Scientist: The target is the cyanophage baseplate Pam3 plug gp18 domain-containing protein, or a domain of it: MAILGNIDINTFTKIYEIELSQEPNQSFDMYLGDDSFKFDIRTYAGNQTRINIKANDEVIVNYAPVNTAMVNLNYFSNFKKGAFFFWQNENKIIENPNFENFGNGLKLYYGSF

The starting binder is this antibody Fv: VH: QVQLVQSGAEVKKPGSSVKVSCKASGGSIRDYVISWVRQAPGQGLEWMGWIIPFLDLTNYAQKFQGRVIITADESSNTAYMELNSLKSEDTAVYYCAKEPSDLELVSGGTSDLNEGIWGQGTMVTVSS VL: DIVLTQTPLSLPVSLGDQASISCRSSQSLLHSNGNTYLHWYLQKPGQSPKLLIYKVSNRASGVPDRFSGSGSGTDFTLKISRVEAEDLGVYFCSQFNLSTPQTFGAGTKLELK

Here is the predicted structure of the unmutated complex.
Amino acid sequence: MAILGNIDINTFTKIYEIELSQEPNQSFDMYLGDDSFKFDIRTYAGNQTRINIKANDEVIVNYAPVNTAMVNLNYFSNFKKGAFFFWQNENKIIENPNFENFGNGLKLYYGSF
Amino acid sequence: QVQLVQSGAEVKKPGSSVKVSCKASGGSIRDYVISWVRQAPGQGLEWMGWIIPFLDLTNYAQKFQGRVIITADESSNTAYMELNSLKSEDTAVYYCAKEPSDLELVSGGTSDLNEGIWGQGTMVTVSS
Amino acid sequence: DIVLTQTPLSLPVSLGDQASISCRSSQSLLHSNGNTYLHWYLQKPGQSPKLLIYKVSNRASGVPDRFSGSGSGTDFTLKISRVEAEDLGVYFCSQFNLSTPQTFGAGTKLELK
Repeated sequence: MAILGNIDINTFTKIYEIELSQEPNQSFDMYLGDDSFKFDIRTYAGNQTRINIKANDEVIVNYAPVNTAMVNLNYFSNFKKGAFFFWQNENKIIENPNFENFGNGLKLYYGSF
Repeated sequence: QVQLVQSGAEVKKPGSSVKVSCKASGGSIRDYVISWVRQAPGQGLEWMGWIIPFLDLTNYAQKFQGRVIITADESSNTAYMELNSLKSEDTAVYYCAKEPSDLELVSGGTSDLNEGIWGQGTMVTVSS
Repeated sequence: DIVLTQTPLSLPVSLGDQASISCRSSQSLLHSNGNTYLHWYLQKPGQSPKLLIYKVSNRASGVPDRFSGSGSGTDFTLKISRVEAEDLGVYFCSQFNLSTPQTFGAGTKLELK
């Protein structure tokens, strides 16, 4: 149970919850630990919501689709200090995850190593 | 200082259900890993499952899968364990416990204590 | 499941004695993150278990320095340098790290001769 999708929560020292509004398009900045992150969330036709993340001004997630599978969004990036992932409540099936689910069954997390 | 206070003893008939509460004080239950462990009279300790309310994530021991439901209510700062389809062998003291953990769950307000704390226990007796 | 085997099951002592309790696991408790998730508890009659030692050798708050833990891999030891009356009870080892079902040793009863 500690390994869901390709995330093993035992590898993290801290997990942060990143609050997202239920807006189809949003942008914001924050610090998580010692790193500066910029988030850009855009929604396209068919309620296809995607997320872009920059770590210290370098893109680490390039408009990846919102998903429920607890997958390391920045797995293939050069940023190795932590992992961004979405997670959903297992009591609810979300077939087309999008901005309407933010804070309502779907949350964004950052786990630092 | 963190404390876990459990609901009182219960006497139940076979086939019924019991729901034991575990109220935290001195900290936020949202930030804890809460385990439920039972101890039958004269027996050792048996893990039933855990919940991480911060992640809305539960894990149950295979023996109890399908019979146990572990939940948490952040507004009352209380975790719950419900055990269904009770049998006489379910007679035990039921404990909630905050486990020692390396993992810091950052929710923006409550310091997490890294040490294990157990509730006082709840005796559940199942008899016909 | 990981089986923890404690020896001895009963340990009669006189006050002031040294005491040593062994816990052996059926597989290594070393996690890939470098930590070893082996813990020790004391349960006095009519009371809930209380944590003594976490992650092999770290004393919990308020635990006297006469208690020490050691070991690695599969073999672990709890030592009490000078047994006091308040130390009597049942000692359990436990393994817990979120990745595996938590398990407990059968217990070692520390009792007066």

Where do they meet?

Colleague: Heavy CDR-H3 pairs backbone to backbone with the target strand at Thr13 and Ile15. CDR-H2 covers a largely hydrophobic patch including the target's Leu4, Ile9, Ile15, Trp87 and Tyr109, and the light chain meets its helical Ile9 and Asn10. I label binder residues heavy or light, numbered sequentially along each chain; unlabelled residues are the target's. All these structures and binding effects are model predictions, and experiments might disagree.

Scientist: Each round starts from the parent, the best design so far. What about heavy Arg30→Tyr, Ile52→Leu and Leu55→Trp with light Asn33→Gln?

Colleague: That is predicted to be very damaging, leaving no reliable pose. In the parent, heavy Arg30 forms a salt bridge with Glu17, heavy Ile52 grazes Ile9, and light Asn33 hydrogen-bonds to the Asn10 backbone. Heavy Leu55 nestles against Ile9, Ile15 and Tyr109, where tryptophan may be too bulky, but no single change can be blamed.

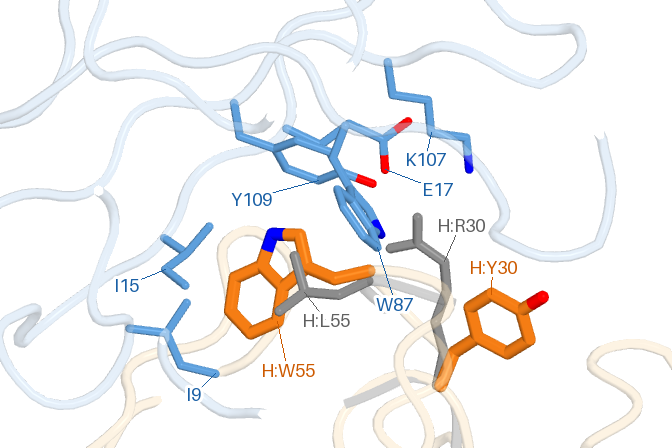
Heavy Leu55→Trp and Arg30→Tyr overlaid on the parent's pose near Ile9, Ile15, Glu17 and Tyr109, with old side chains gray, new ones orange and target residues blue. Dashes in these pictures mark polar contacts in a single prediction; a bond that most other predictions lack is treated as absent in the text.

Scientist: And heavy Ile52→Val, Asp102→Glu and Leu103→Gln with light Ser99→Asp?

Colleague: The set is predicted to impair binding, and its placement is uncertain. Heavy Ile52 and Asp102 make only marginal contact, whereas heavy Leu103 lies along Phe12 through Ile15 and light Ser99 hydrogen-bonds to Asn10. Making those last two more polar could be costly, though neither is isolated here.

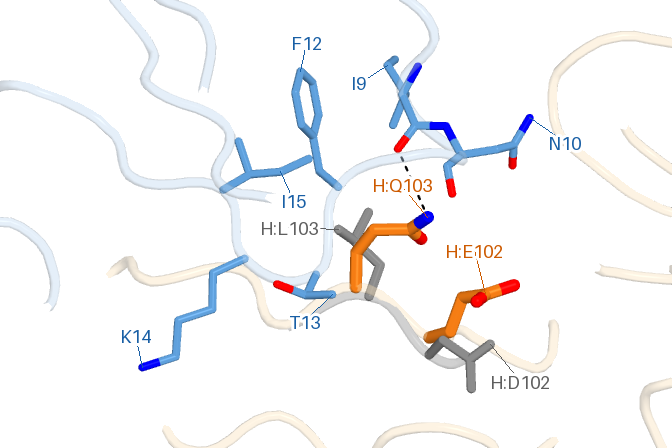
Heavy Leu103→Gln and Asp102→Glu beside Phe12, Thr13, Lys14 and Ile15.

Scientist: What does heavy Leu55→Ala do alone?

Colleague: It is predicted to destabilize the complex severely, with no dependable pose. The leucine fills the space among Ile9, Ile15 and Tyr109 while its backbone bonds to Trp87. Alanine's methyl group probably leaves that hydrophobic space unfilled.

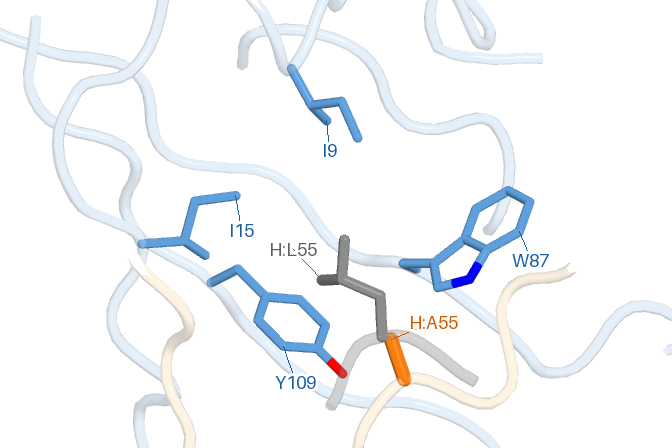
Heavy Leu55→Ala overlaid on the parent's pose among Ile9, Ile15, Trp87 and Tyr109.

Scientist: How about Leu55→Thr, Leu57→Gly, Asp102→Tyr and Val106→Trp, all heavy?

Colleague: Binding is predicted to be badly impaired, and the model cannot settle on a pose. Heavy Leu57 normally covers Leu4 and Trp87, and heavy Val106 rests against Lys14 and Tyr16. Shrinking both CDR-H2 leucines may strip hydrophobic contact while the larger CDR-H3 residues crowd the strand, but these effects cannot be separated.

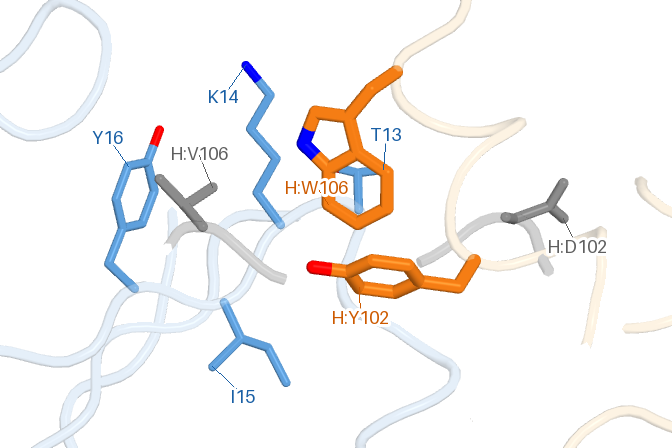
Heavy Val106→Trp and Asp102→Tyr overlaid on the parent's pose along Thr13 to Tyr16.

Scientist: And light Ala60→Glu, in CDR-L2?

Colleague: This is predicted to be damaging, with the pose in doubt. The alanine has no consistent contact with the target, so the contacts offer no explanation.

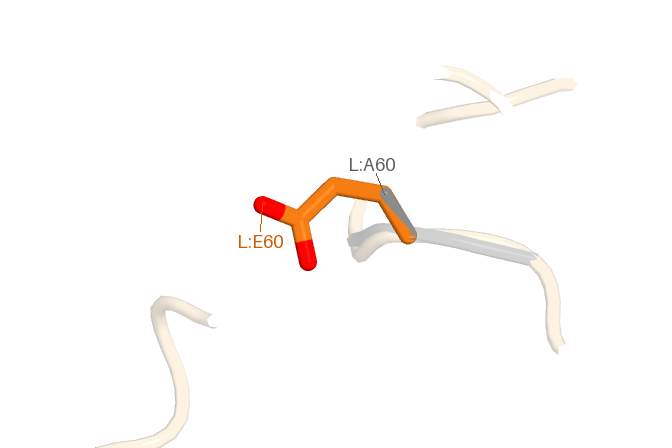
Light Ala60→Glu overlaid on the parent's pose, with no target residue close enough to show.

Scientist: What happens with light Ser99→His, in CDR-L3?

Colleague: It is predicted to destabilize the complex. Histidine leans against Ile3 and Asn10 but gives up serine's hydrogen bond. Light His31 gains a bond to Asn10, and heavy Leu55 shifts contact from Ile15 to Trp87, while heavy Leu57 loses Trp87 and heavy Leu103 loses Phe12. The bigger side chain seems to unsettle the wider interface.

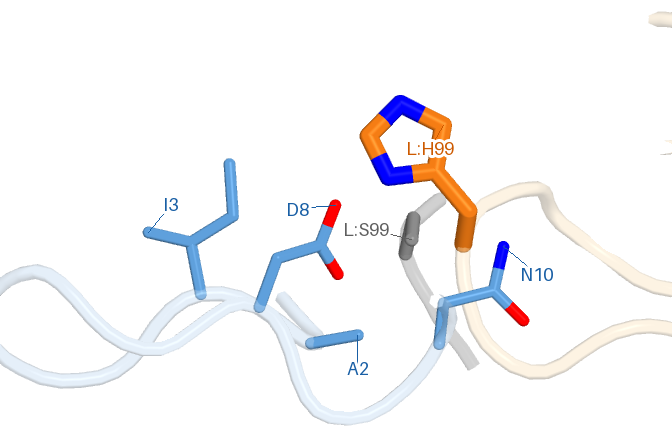
Light Ser99→His near Ala2, Ile3, Asp8 and Asn10.

Scientist: And its neighbor, light Leu98→Glu?

Colleague: That is predicted to impair binding sharply, and no trustworthy pose emerges. The leucine sits against Ile9. A carboxylate there would probably have to shed water without finding a polar partner.

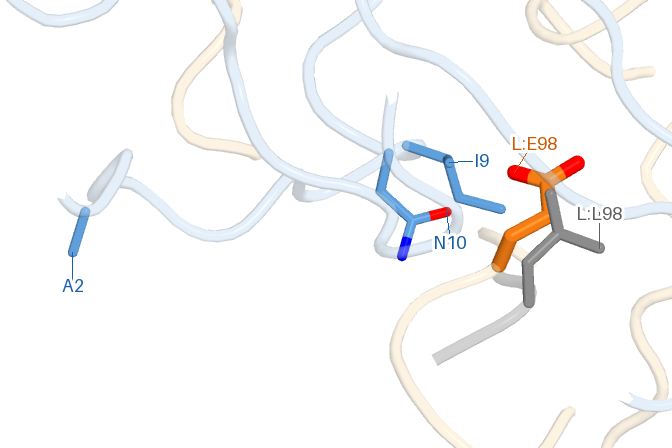
Light Leu98→Glu near Ala2, Ile9 and Asn10.

Scientist: What about heavy Asn59→Phe, in CDR-H2?

Colleague: It is predicted to improve binding, and becomes the parent. Asparagine rests against Met1, which phenylalanine only brushes, so the contacts don't explain the gain. A nonpolar ring may simply suit the target's hydrophobic N-terminus.

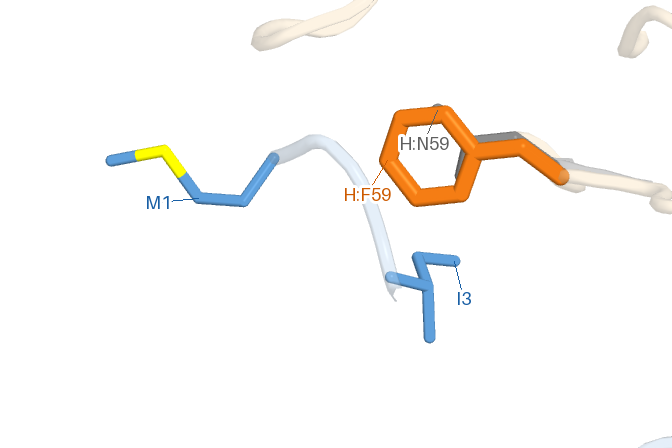
Heavy Asn59→Phe near Met1 and Ile3.

Scientist: And heavy Leu105→Phe, in CDR-H3?

Colleague: This change is predicted to stabilize the complex and is carried forward. Both side chains contact Ile15, but the broader ring may cover it better. Elsewhere, light His31 gains a hydrogen bond to Asp8.

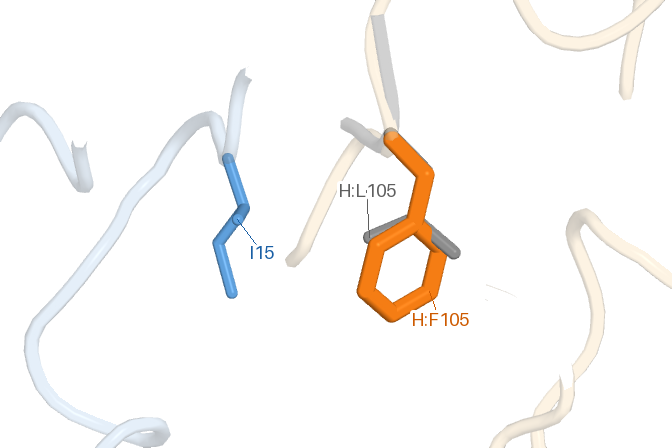
Heavy Leu105→Phe beside Ile15.

Scientist: How does a round with heavy Arg30→Asn, Ile52→Arg and Leu103→Glu plus light Ser99→Lys fare?

Colleague: It is predicted to be highly damaging, with no credible pose. Asparagine cannot keep the salt bridge to Glu17. Charges also arrive near Ile9, along the Phe12 to Ile15 stretch, and where light Ser99 now skims the N-terminus, Asp8 and Asn10. Burying them could be expensive, though their individual shares are unknown.

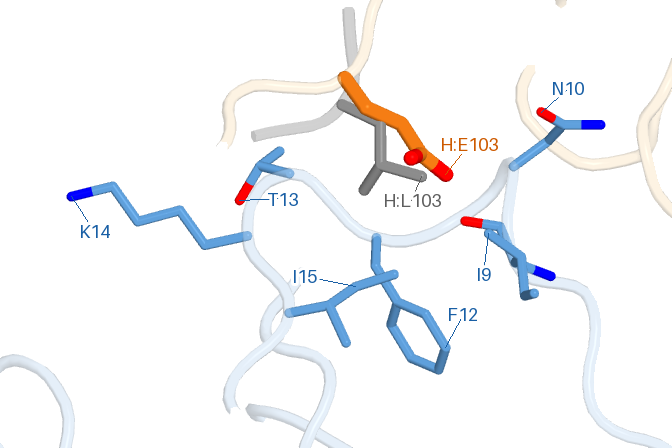
Heavy Leu103→Glu beside Phe12, Thr13, Lys14 and Ile15.

Scientist: What of heavy Gly116→Ala?

Colleague: That is predicted to be advantageous, so it joins the parent. Neither residue makes lasting contact with the target. Heavy Leu55 regains contact with Ile9, while light His31 loses its bond to Asp8. Alanine may stiffen the base of CDR-H3, an indirect effect the contacts cannot confirm.

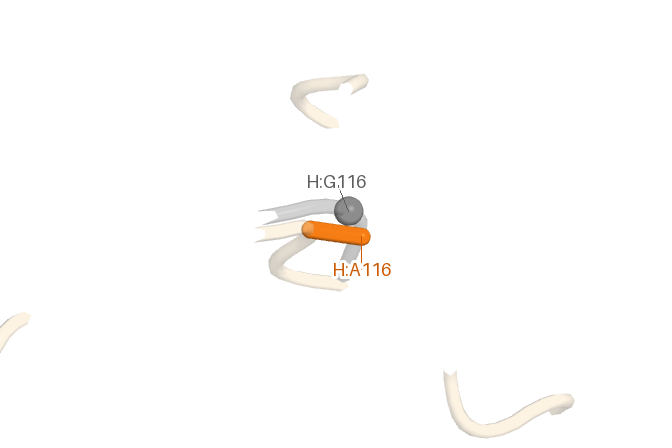
Heavy Gly116→Ala, with no target residue close enough to show.

Scientist: And light Ser99→Phe?

Colleague: Phenylalanine is predicted to impair binding. It only grazes Asp8 and Asn10 and cannot form serine's hydrogen bond, although the light Leu98 backbone picks up one to Asn10. Together with the histidine result, this suggests a small hydroxyl fits better than a ring.

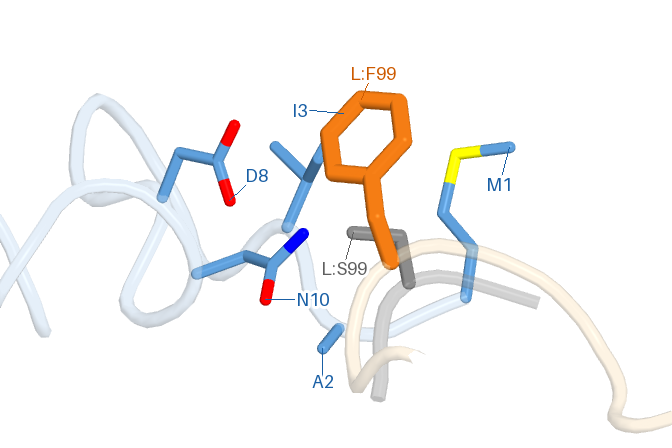
Light Ser99→Phe near Met1, Ile3, Asp8 and Asn10.

Scientist: What does heavy Arg30→Pro do, in CDR-H1?

Colleague: It is predicted to be tolerated, about level with the parent, which keeps arginine. Proline loses the salt bridge to Glu17 but also removes a positive charge near Lys107. The attraction and repulsion may roughly cancel.

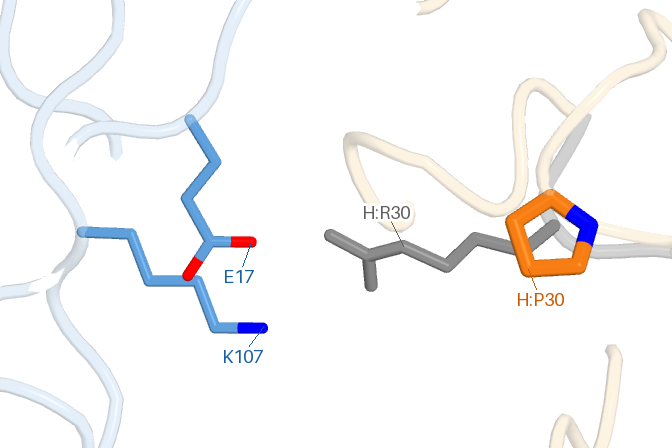
Heavy Arg30→Pro near Glu17 and Lys107.

Scientist: And heavy Phe105→His?

Colleague: This is predicted to destabilize the complex greatly. Histidine makes only glancing contact with Ile15 and Glu17, and heavy Phe54 loses its hold on Tyr16, Glu17 and Tyr109. Since leucine and phenylalanine both do better, hydrophobicity probably matters more here than having a ring.

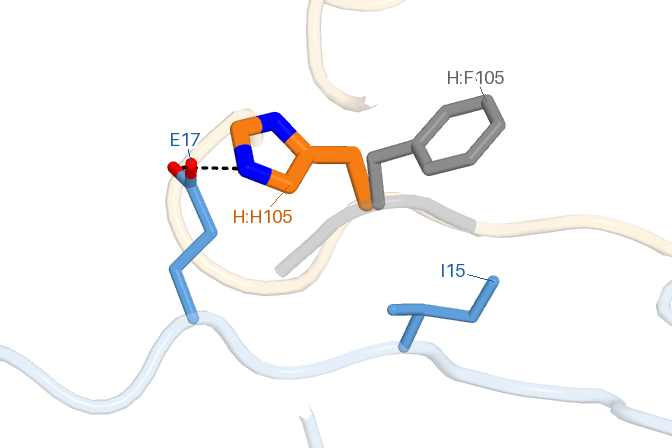
Heavy Phe105→His near Ile15 and Glu17.

Scientist: What about heavy Ser28→Thr, Phe54→Tyr and Ser111→Thr with light Thr100→Pro?

Colleague: Together they are predicted to improve binding, and all four are kept. Heavy Tyr54 retains phenylalanine's contacts with Ile15, Tyr16, Glu17 and Tyr109 and adds hydrogen bonds to the backbone of Ile15 and Glu17. Neither new threonine engages the target, and light Pro100 just brushes Met1 and Ala2. Light Ser99 gains contact with Met1 as heavy Phe59 loses it. The tyrosine hydroxyl is a plausible contributor, but no round isolates it.

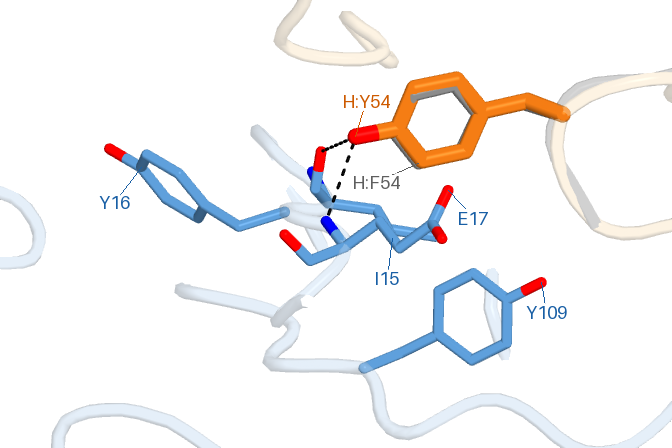
Heavy Phe54→Tyr beside Ile15, Tyr16, Glu17 and Tyr109.

Scientist: Which design comes out best overall?

Colleague: That one, with heavy Thr28, Tyr54, Phe59, Phe105, Thr111 and Ala116 and light Pro100. Its interface is modelled confidently, and it is predicted to bind far better than the start: VH: QVQLVQSGAEVKKPGSSVKVSCKASGGTIRDYVISWVRQAPGQGLEWMGWIIPYLDLTFYAQKFQGRVIITADESSNTAYMELNSLKSEDTAVYYCAKEPSDLEFVSGGTTDLNEAIWGQGTMVTVSS VL: DIVLTQTPLSLPVSLGDQASISCRSSQSLLHSNGNTYLHWYLQKPGQSPKLLIYKVSNRASGVPDRFSGSGSGTDFTLKISRVEAEDLGVYFCSQFNLSPPQTFGAGTKLELK

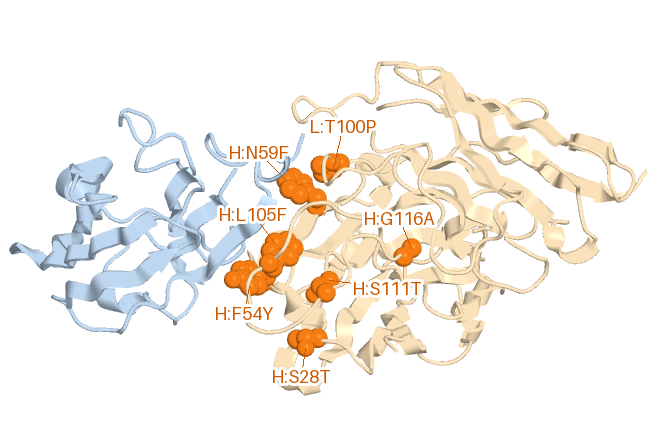
The final complex, with the target pale blue, the binder pale orange and side chains that differ from the start as orange spheres.

Scientist: So what does this target want from a binder?

Colleague: The predictions favor hydrophobic cover around Ile9 and Ile15, from leucine at heavy 55 and light 98 and phenylalanine at heavy 105. Phenylalanine is also preferred at heavy 59, where it ends up against Leu4, and alanine at heavy 116. Light 99 suits a small hydrogen-bonding serine beside Asn10.

The best design also keeps heavy Leu57 over Leu4 and Trp87, heavy Leu103 along the strand, and the backbone pairing through heavy Glu104 and Val106. Its heavy Tyr54 offers both a ring and a hydroxyl, though none of these positions is tested alone. The salt bridge from heavy Arg30 appears dispensable.

The predictions argue against shrinking heavy Leu55, putting polar or charged side chains at heavy 105 or light 98, and placing rings at light 99.